Engineer: The target is a bacterial DUF1697 domain-containing protein: MALVVLLRGVNIGGHRTFRPSLLAEQLKRLGVVNIGAAGTFVVRKSVSRARLRAELVRRLPFDAEIFICRGREILDLLSENPFGRRQMPPDIVRFVSVLSHPPRLEPSLPISLPSSGRWLLRILGRKDRFVFGLYRRHLRVIGYLGTVDRLFGVTVTSRSWKTIAQIAGVVGDAKS

The starting minibinder is: HYTEEDVERRFAELMRAAGPMSPAGLLGHFGVDAKGMSDDEVEASMKRVRAQIRREAREELAQ

Computed backbone of the complex, before any changes:
């Protein structure tokens, strides 16, 4: 049964950097697939979350915030499709945020940021540890994405719906 | 008036705010498709994006 690793804040600012292809090679025995440029890996061989976390901690050159999901959770998320059949303008990105822990805060959803005028980021809903929303491709969105950590009282790591589909494809192939 | 220290402080704030994003997500935000890129190509693209973010920070501070 596959596990999915999502690393938060890696290779972004120029300080917390590592080579994802090298990490995948170092963990080759676990059947690791690098989901390129996403700080995201699918672990195809059976391994406990605790052992996988220990292997990652040992090999990463800095203290990384490591999120681990079951591959089944990602398959179920994609199948349920919380965005429905909507067509999105090309400047809107569908995204999923993964909570690090059960939420400490449960704000009323949806939330638009900014709260008045033309929104740049909108949180639509939450199912279990997954929060889903939309953002526009705009420089000011970066600041609003940073506020998502505070909305639920726990840190998050976010991926585009396109990346979720890529993860699901790799998980589904391993399962067959 | 602003200094280069002010620009770097603002840049650091933006990079902390980008913490939830992946590199692919940030590149996509600037219109760069990371599909098929090597580790080195991703980092080269990220350097250009960071420079653009610094440029925007300077423009913001100049107002």
């Amino acid at each position: 049964m596959a596990l999915v690793v999502l690393l938060r804040g890696v290779n972004i600012g120029g300080h917390r950097t590592f080579r994802p292809s090298l990490l995948a090679e170092q963990l080759k025995r676990l059947g690791v697939v690098n989901i390129g440029a996403a700080g995201t890996f699918v672990v195809r061989k059976s391994v406990s979350r605790a052992r996988l976390r220990a292997e990652l901690v040992r090999r990463l050159p800095f203290d990384a915030e490591i999120f681990i999901c079951r591959g089944r959770e990602i398959l179920d998320l994609l199948s349920e499709n919380p965005f429905g059949r909507r067509q999105m303008p090309p400047d809107i990105v569908r995204f999923v945020s993964v909570l690090s822990h059960p939420p400490r805060l449960e704000p009323s959803l949806p939330i638009s940021l900014p709260s008045s005028g033309r929104w740049l980021l909108r949180i639509l809903g939450r199912k279990d540890r997954f929060v889903f929303g939309l953002y526009r491709r705009h420089l000011r969105v970066i600041g609003y994405l940073g506020t998502v950590d505070r909305l639920f009282g726990v840190t998050v790591t976010s991926r585009s719906w396109k990346t979720i589909a890529q993860i699901a494809g790799v998980v589904g192939d391993a399962k067959s | 008036h602003y200094t280069e220290e002010d620009v770097e402080r603002r840049f650091a704030e933006l990079m902390r705010a980008a913490g939830p994003m992946s590199p692919a997500g940030l590149l996509g935000h600037f219109g760069v498709d990371a599909k098929g890129m090597s580790d080195d190509e991703v980092e080269a693209s990220m350097k250009r994006v960071r420079a653009q973010i610094r440029r925007e920070a300077r423009e913001e501070l100049a107002q």

How does it sit?

Analyst: All structures and binding outcomes here are computed predictions, not measurements. The binder's first helix forms backbone hydrogen bonds with target G9, G146 and S158. Its second lies against target I12, A37, V141 and I142, and its third reaches target I12, R19, S21 and L139.

Engineer: What does the binder mutation M46N do?

Analyst: M46, in the third helix, rests against target I12. The mutant underperforms the start badly in silico. No reliable pose emerges, which suggests that a short polar side chain cannot replace methionine's hydrophobic contact.

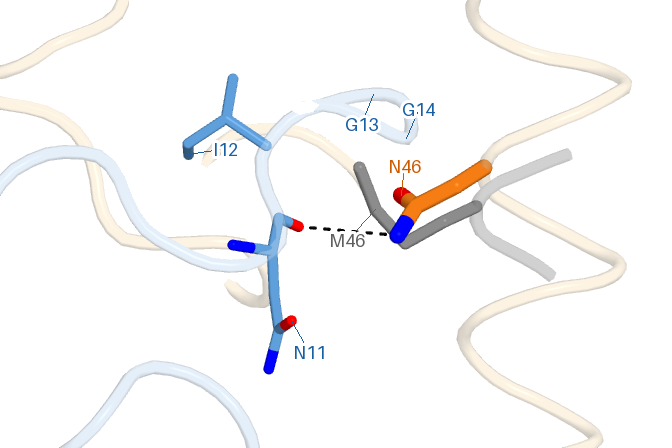
M46N near target I12 and G13, with the old side chain gray, the new one orange and target residues blue. The close-ups each come from a single predicted structure, whose polar contacts are dashed; the text follows the consensus of the predictions, so the two can differ.

Engineer: What about A17S, A24L and F30M together?

Analyst: A17 touches target I142, A24 bonds to target A37's backbone, and F30 grazes target L139 and I142. The combination is expected to hurt greatly. Serine adds hydrogen bonds and methionine meets target L139, but the A37 bond disappears, perhaps because leucine displaces that loop.

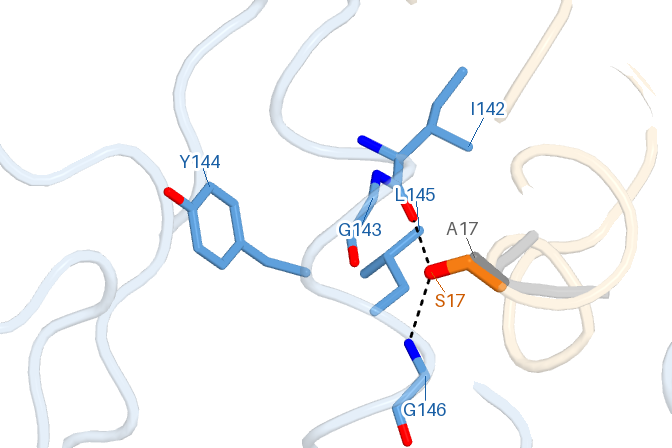
A17S beside target I142, G143 and G146.

Engineer: And R50A, in the third helix?

Analyst: R50 hydrogen-bonds to target I12's backbone and touches G13 beside it. In silico, this mutant underperforms by a wide margin. Alanine makes no lasting contact, and binder M15 also loses I12, so a long hydrogen-bond donor probably helps secure this loop.

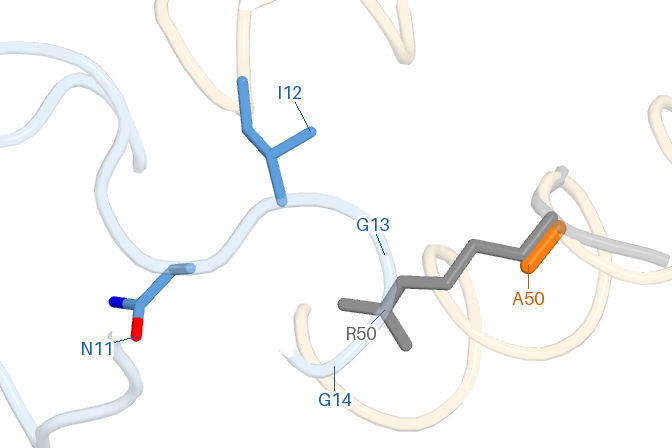
R50A beside target N11 through G14.

Engineer: How does D33L fare?

Analyst: D33, in a binder loop, only brushes target K162. Replacing it is expected to hurt severely. Leucine finds no steady partner, and binder residues 22 to 24 lose contacts with target A37 and A38. Aspartate may suit the nearby positive charge, though so faint a contact hardly explains the loss.

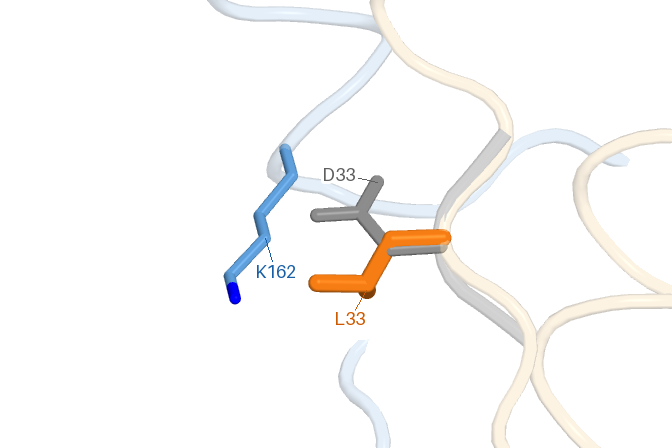
D33L near target K162.

Engineer: What about F11Y with L14V, in the first helix?

Analyst: F11 skims target G13, and L14 skims target I142. The mutant performs about like the start in silico. Both replacements remain peripheral, which may be why, and neither is kept.

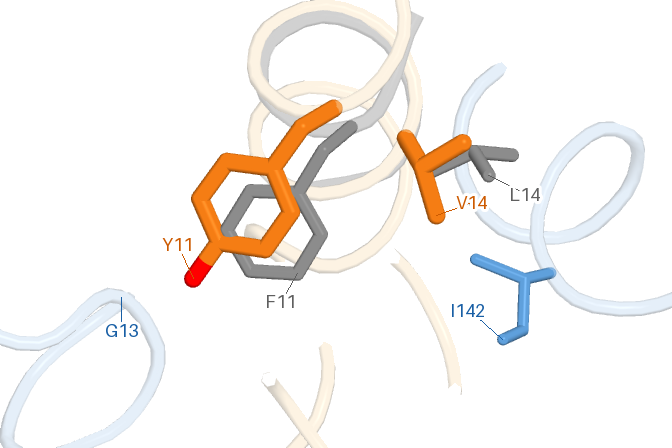
F11Y and L14V near target G13 and I142.

Engineer: And G25F, in the second helix?

Analyst: G25 scarcely reaches target Y135. This mutant outperforms the start in silico and becomes the best design so far. The ring nestles among target F95, Y135, L145 and S158 through S160, apparently filling a partly aromatic pocket that glycine leaves empty.

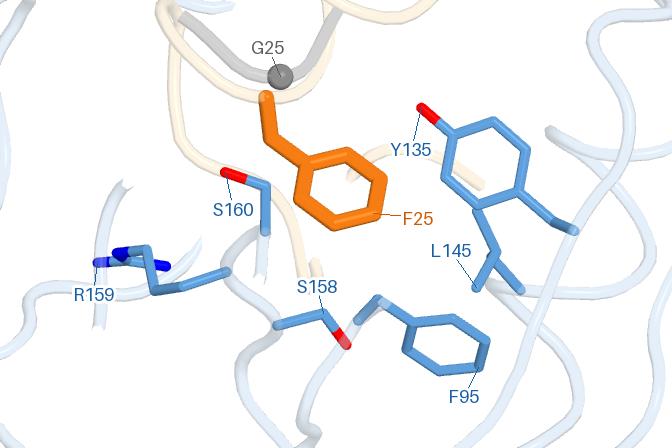
G25F among target F95, Y135, L145 and R159.

Engineer: Keeping F25, what do A17G and P20I do?

Analyst: A17 contacts target I142 and G146, while P20 lies against target R8, G146 and V156. The pair is expected to hurt. Isoleucine keeps proline's backbone bonds, but glycine loses the bond to G146, and binder F25 loses target L145. Glycine's flexibility may loosen the first helix, though either mutation could be responsible.

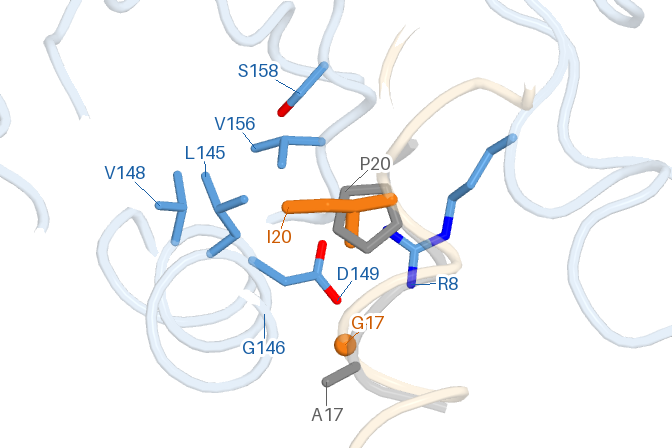
A17G and P20I near target R8, G146, V156 and S158.

Engineer: What about P20S with H29I?

Analyst: P20 also bonds to target T157 and S158, and H29 contacts target Y135, R137, H138 and V141. Together the mutations are expected to help, and both carry forward. Serine preserves the backbone bonds, isoleucine touches Y135 and V141, and binder F30 and I53 gain target L139 and I142, respectively. Hydrophobic packing may suit this patch better than histidine's hydrogen bonds, but neither mutation is isolated.

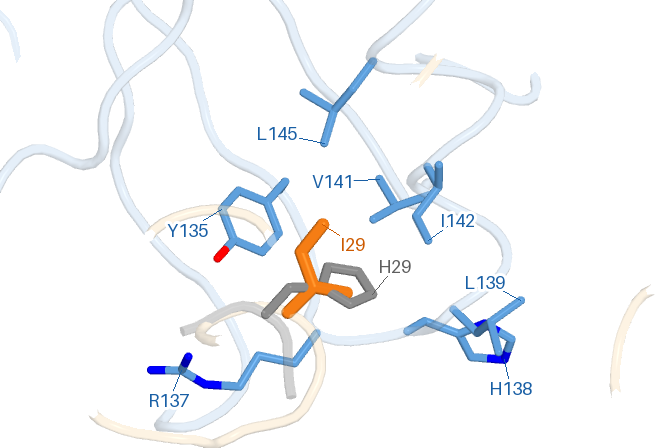
H29I beside target Y135, H138 and V141.

Engineer: How about F25W, I29L and R50F?

Analyst: F25 occupies its pocket, I29 touches target Y135 and V141, and R50 bonds to target I12. The mutant heavily underperforms the best design so far in silico. Leucine spreads its contacts, but tryptophan loses target F95 and S158 through S160, and F50 cannot donate the hydrogen bond. Either loss could plausibly matter.

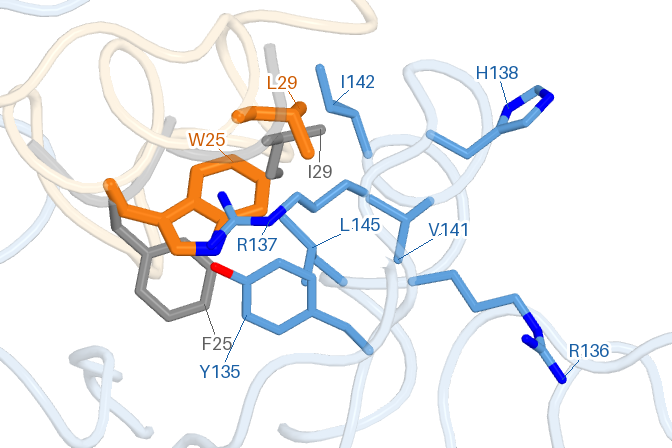
F25W and I29L near target Y135, V141 and I142.

Engineer: And M21T with E56Y?

Analyst: M21, in a loop, touches target I142 and L145, while E56 touches target L139 and forms a salt bridge with target R140. Little change is expected, and neither is adopted. Threonine keeps L145 and gains a backbone bond to target R159, while tyrosine leans on L139 and R140. Gains and losses may cancel.

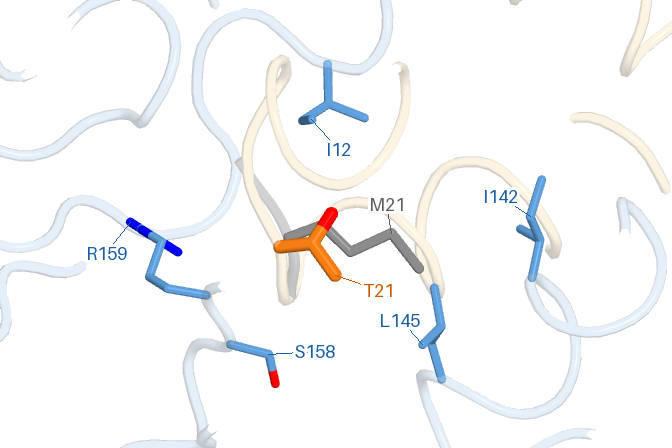
M21T near target I142, L145 and R159.

Engineer: What happens with A17Y, A24W and G28E?

Analyst: A17 touches target I142, while the backbones of A24 and G28 bond to target A37 and R137. This set is expected to hurt greatly. Tyrosine adds packing and glutamate bonds to target S160, but tryptophan loses the A37 bond. Crowding at the two alanine sites is a plausible cause.

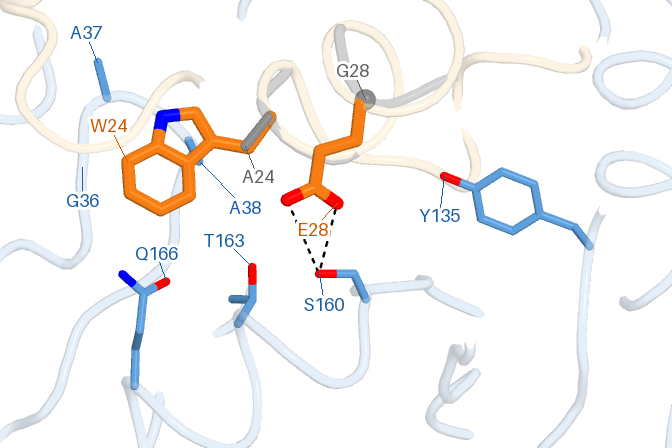
A24W and G28E near target A37, A38 and S160.

Engineer: What of G19Q, P23A and A57I?

Analyst: G19 bonds to target G9's backbone, P23 sits against target N11, I12 and A37, and A57 has no stable contact. In silico the mutant outperforms the best design so far and replaces it. Glutamine keeps the bond and adds packing on G9, alanine makes only light contact, and isoleucine grazes target L139. Binder L14 and M15 gain contacts, so the first helix may settle better, though the credit cannot be divided.

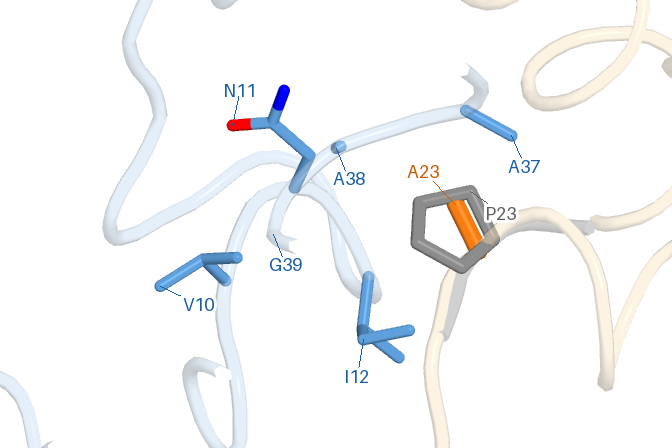
P23A near target N11, I12, A37 and A38.

Engineer: From there, what does Q19E do?

Analyst: Q19 both touches and bonds to target G9. The mutation is expected to make little difference and is not kept. Glutamate does the same, suggesting that charge matters little here.

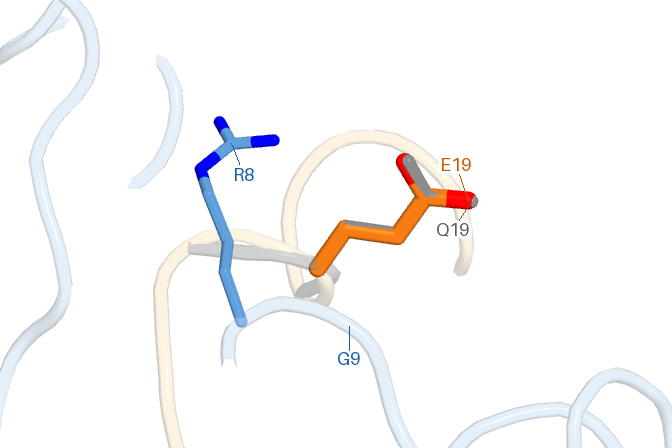
Q19E beside target R8 and G9.

Engineer: And F25Y with K35Y?

Analyst: F25 sits by target F95 and Y135, and loop residue K35 brushes target Q166. The pair underperforms in silico. Y25 retains the pocket contacts and Y35 rests on Q166, so the contacts offer no clear explanation. Burying a hydroxyl in the pocket might carry a cost.

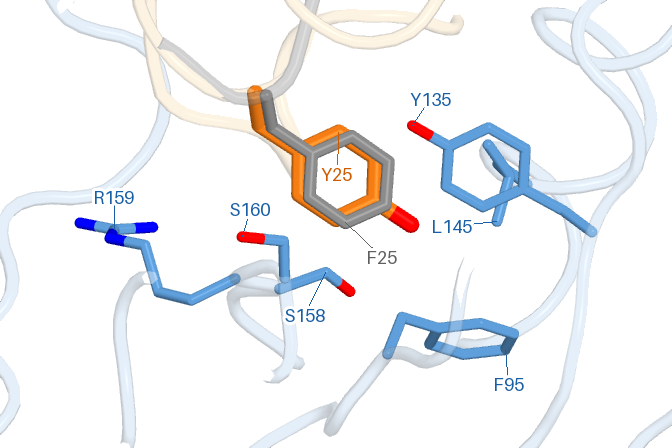
F25Y among target F95, Y135, L145 and S160.

Engineer: How do A17Q and A24L fare?

Analyst: The alanines touch target I142 and A37, respectively. Replacing them is expected to hurt. Glutamine adds target G143, while leucine moves onto target G36 and A38 without the A37 bond. That bond vanishes with each larger residue at binder position 24, suggesting tight space.

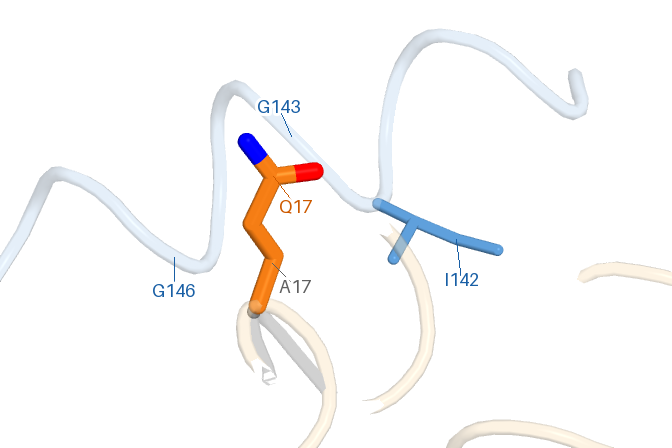
A17Q beside target I142, G143 and G146.

Engineer: What if A17Q comes with E60D instead?

Analyst: A17 touches target I142, and E60, in the third helix, forms a salt bridge with target R140. This mutant also underperforms in silico. Glutamine again reaches target G143, while aspartate seems too short to hold the bridge. Either could contribute.

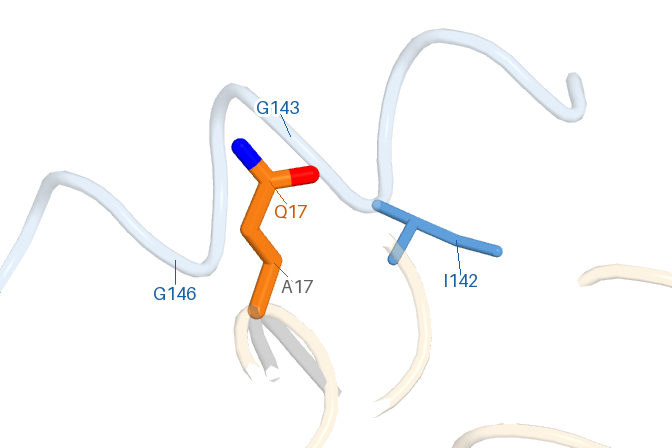
A17Q with target I142, G143 and G146 nearby.

Engineer: What about L14F, A23L and D39E?

Analyst: L14 touches target L139 and I142, A23 skims target N11 and I12, and D39 bonds to target R19 and S21. The trio is expected to hurt. Phenylalanine and glutamate keep those partners, while leucine presses on N11 and I12. Binder M46 loses I12, so leucine may be displacing a useful contact.

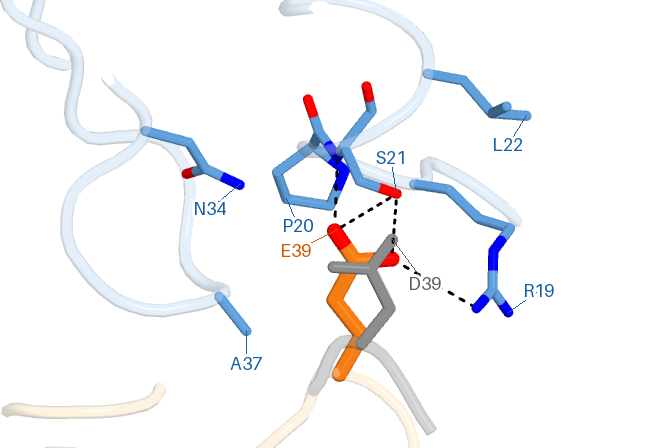
D39E near target R19, S21 and A37.

Engineer: And G28L with R50K?

Analyst: G28 hydrogen-bonds to target R137, and R50 to target I12. The mutant roughly ties in silico and is not adopted. Leucine gives up the R137 bond, but lysine keeps the I12 bond, consistent with binder position 50 needing a long donor.

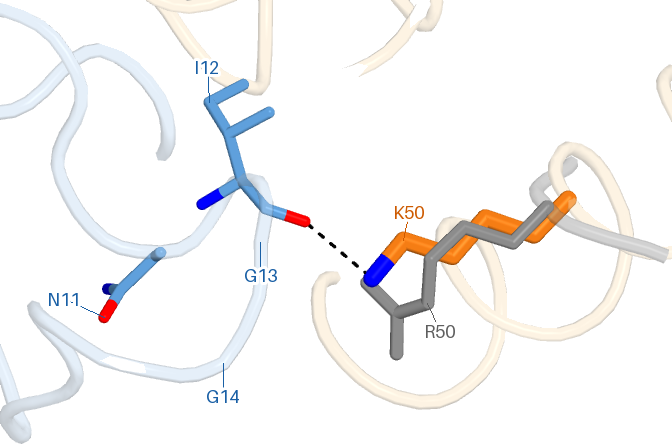
R50K beside target I12 and G13.

Engineer: What does Q19T do?

Analyst: Q19 lies against target G9, bonded backbone to backbone. No real change is expected, so glutamine stays. Threonine preserves both contacts, probably because they depend little on side-chain identity.

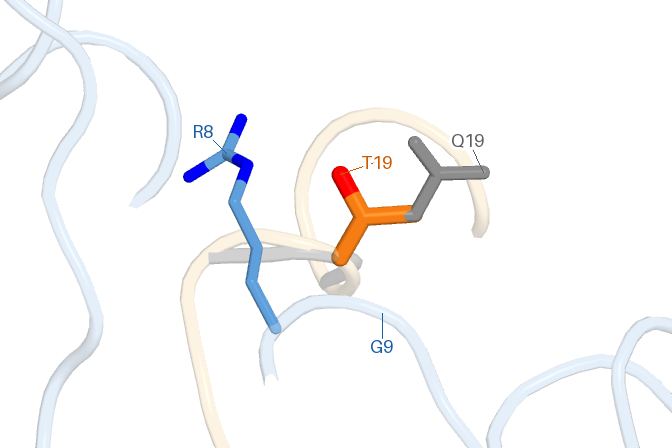
Q19T beside target R8 and G9.

Engineer: Which design comes out best overall?

Analyst: The one carrying G19Q, P20S, P23A, G25F, H29I and A57I far outperforms the start in silico, with a confidently predicted interface: HYTEEDVERRFAELMRAAQSMSAAFLLGIFGVDAKGMSDDEVEASMKRVRAQIRREIREELAQ

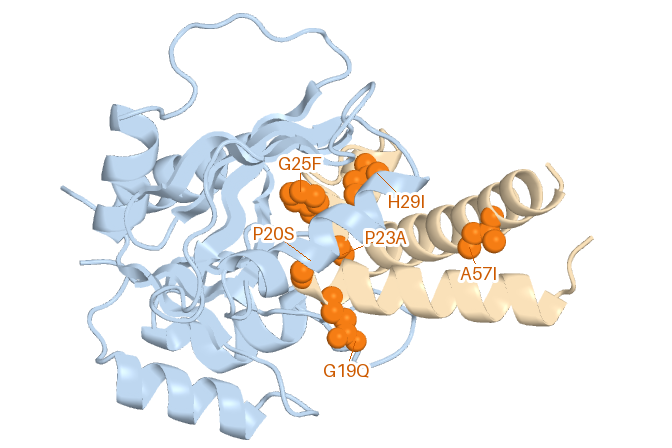
The whole complex, with the target pale blue, the binder pale orange and side chains that differ from the start as orange spheres.

Engineer: So what does this target want from a binder?

Analyst: The predictions favor phenylalanine at binder position 25, in the pocket lined by target F95, Y135 and L145, the only gain traced to a single mutation. Around it they favor hydrophobic side chains, with binder L14, I29, F30 and I53 covering target L139, V141 and I142. At target I12, they favor methionine at binder position 46 and a long donor, arginine or lysine, at 50.

Acidic binder residues 33, 39, 40 and 60 pair with target K162, R19 and R140, though only 33 is probed alone. Binder positions 19, 20 and 24 supply backbone hydrogen bonds, and 19 accepts several polar side chains.

The predictions disfavor a short polar residue at binder position 46, losing the donor at 50, and leucine at 33. Less certainly, since those mutations come in combinations, they favor keeping alanine at 17, 23 and 24 and avoiding tyrosine or tryptophan at 25.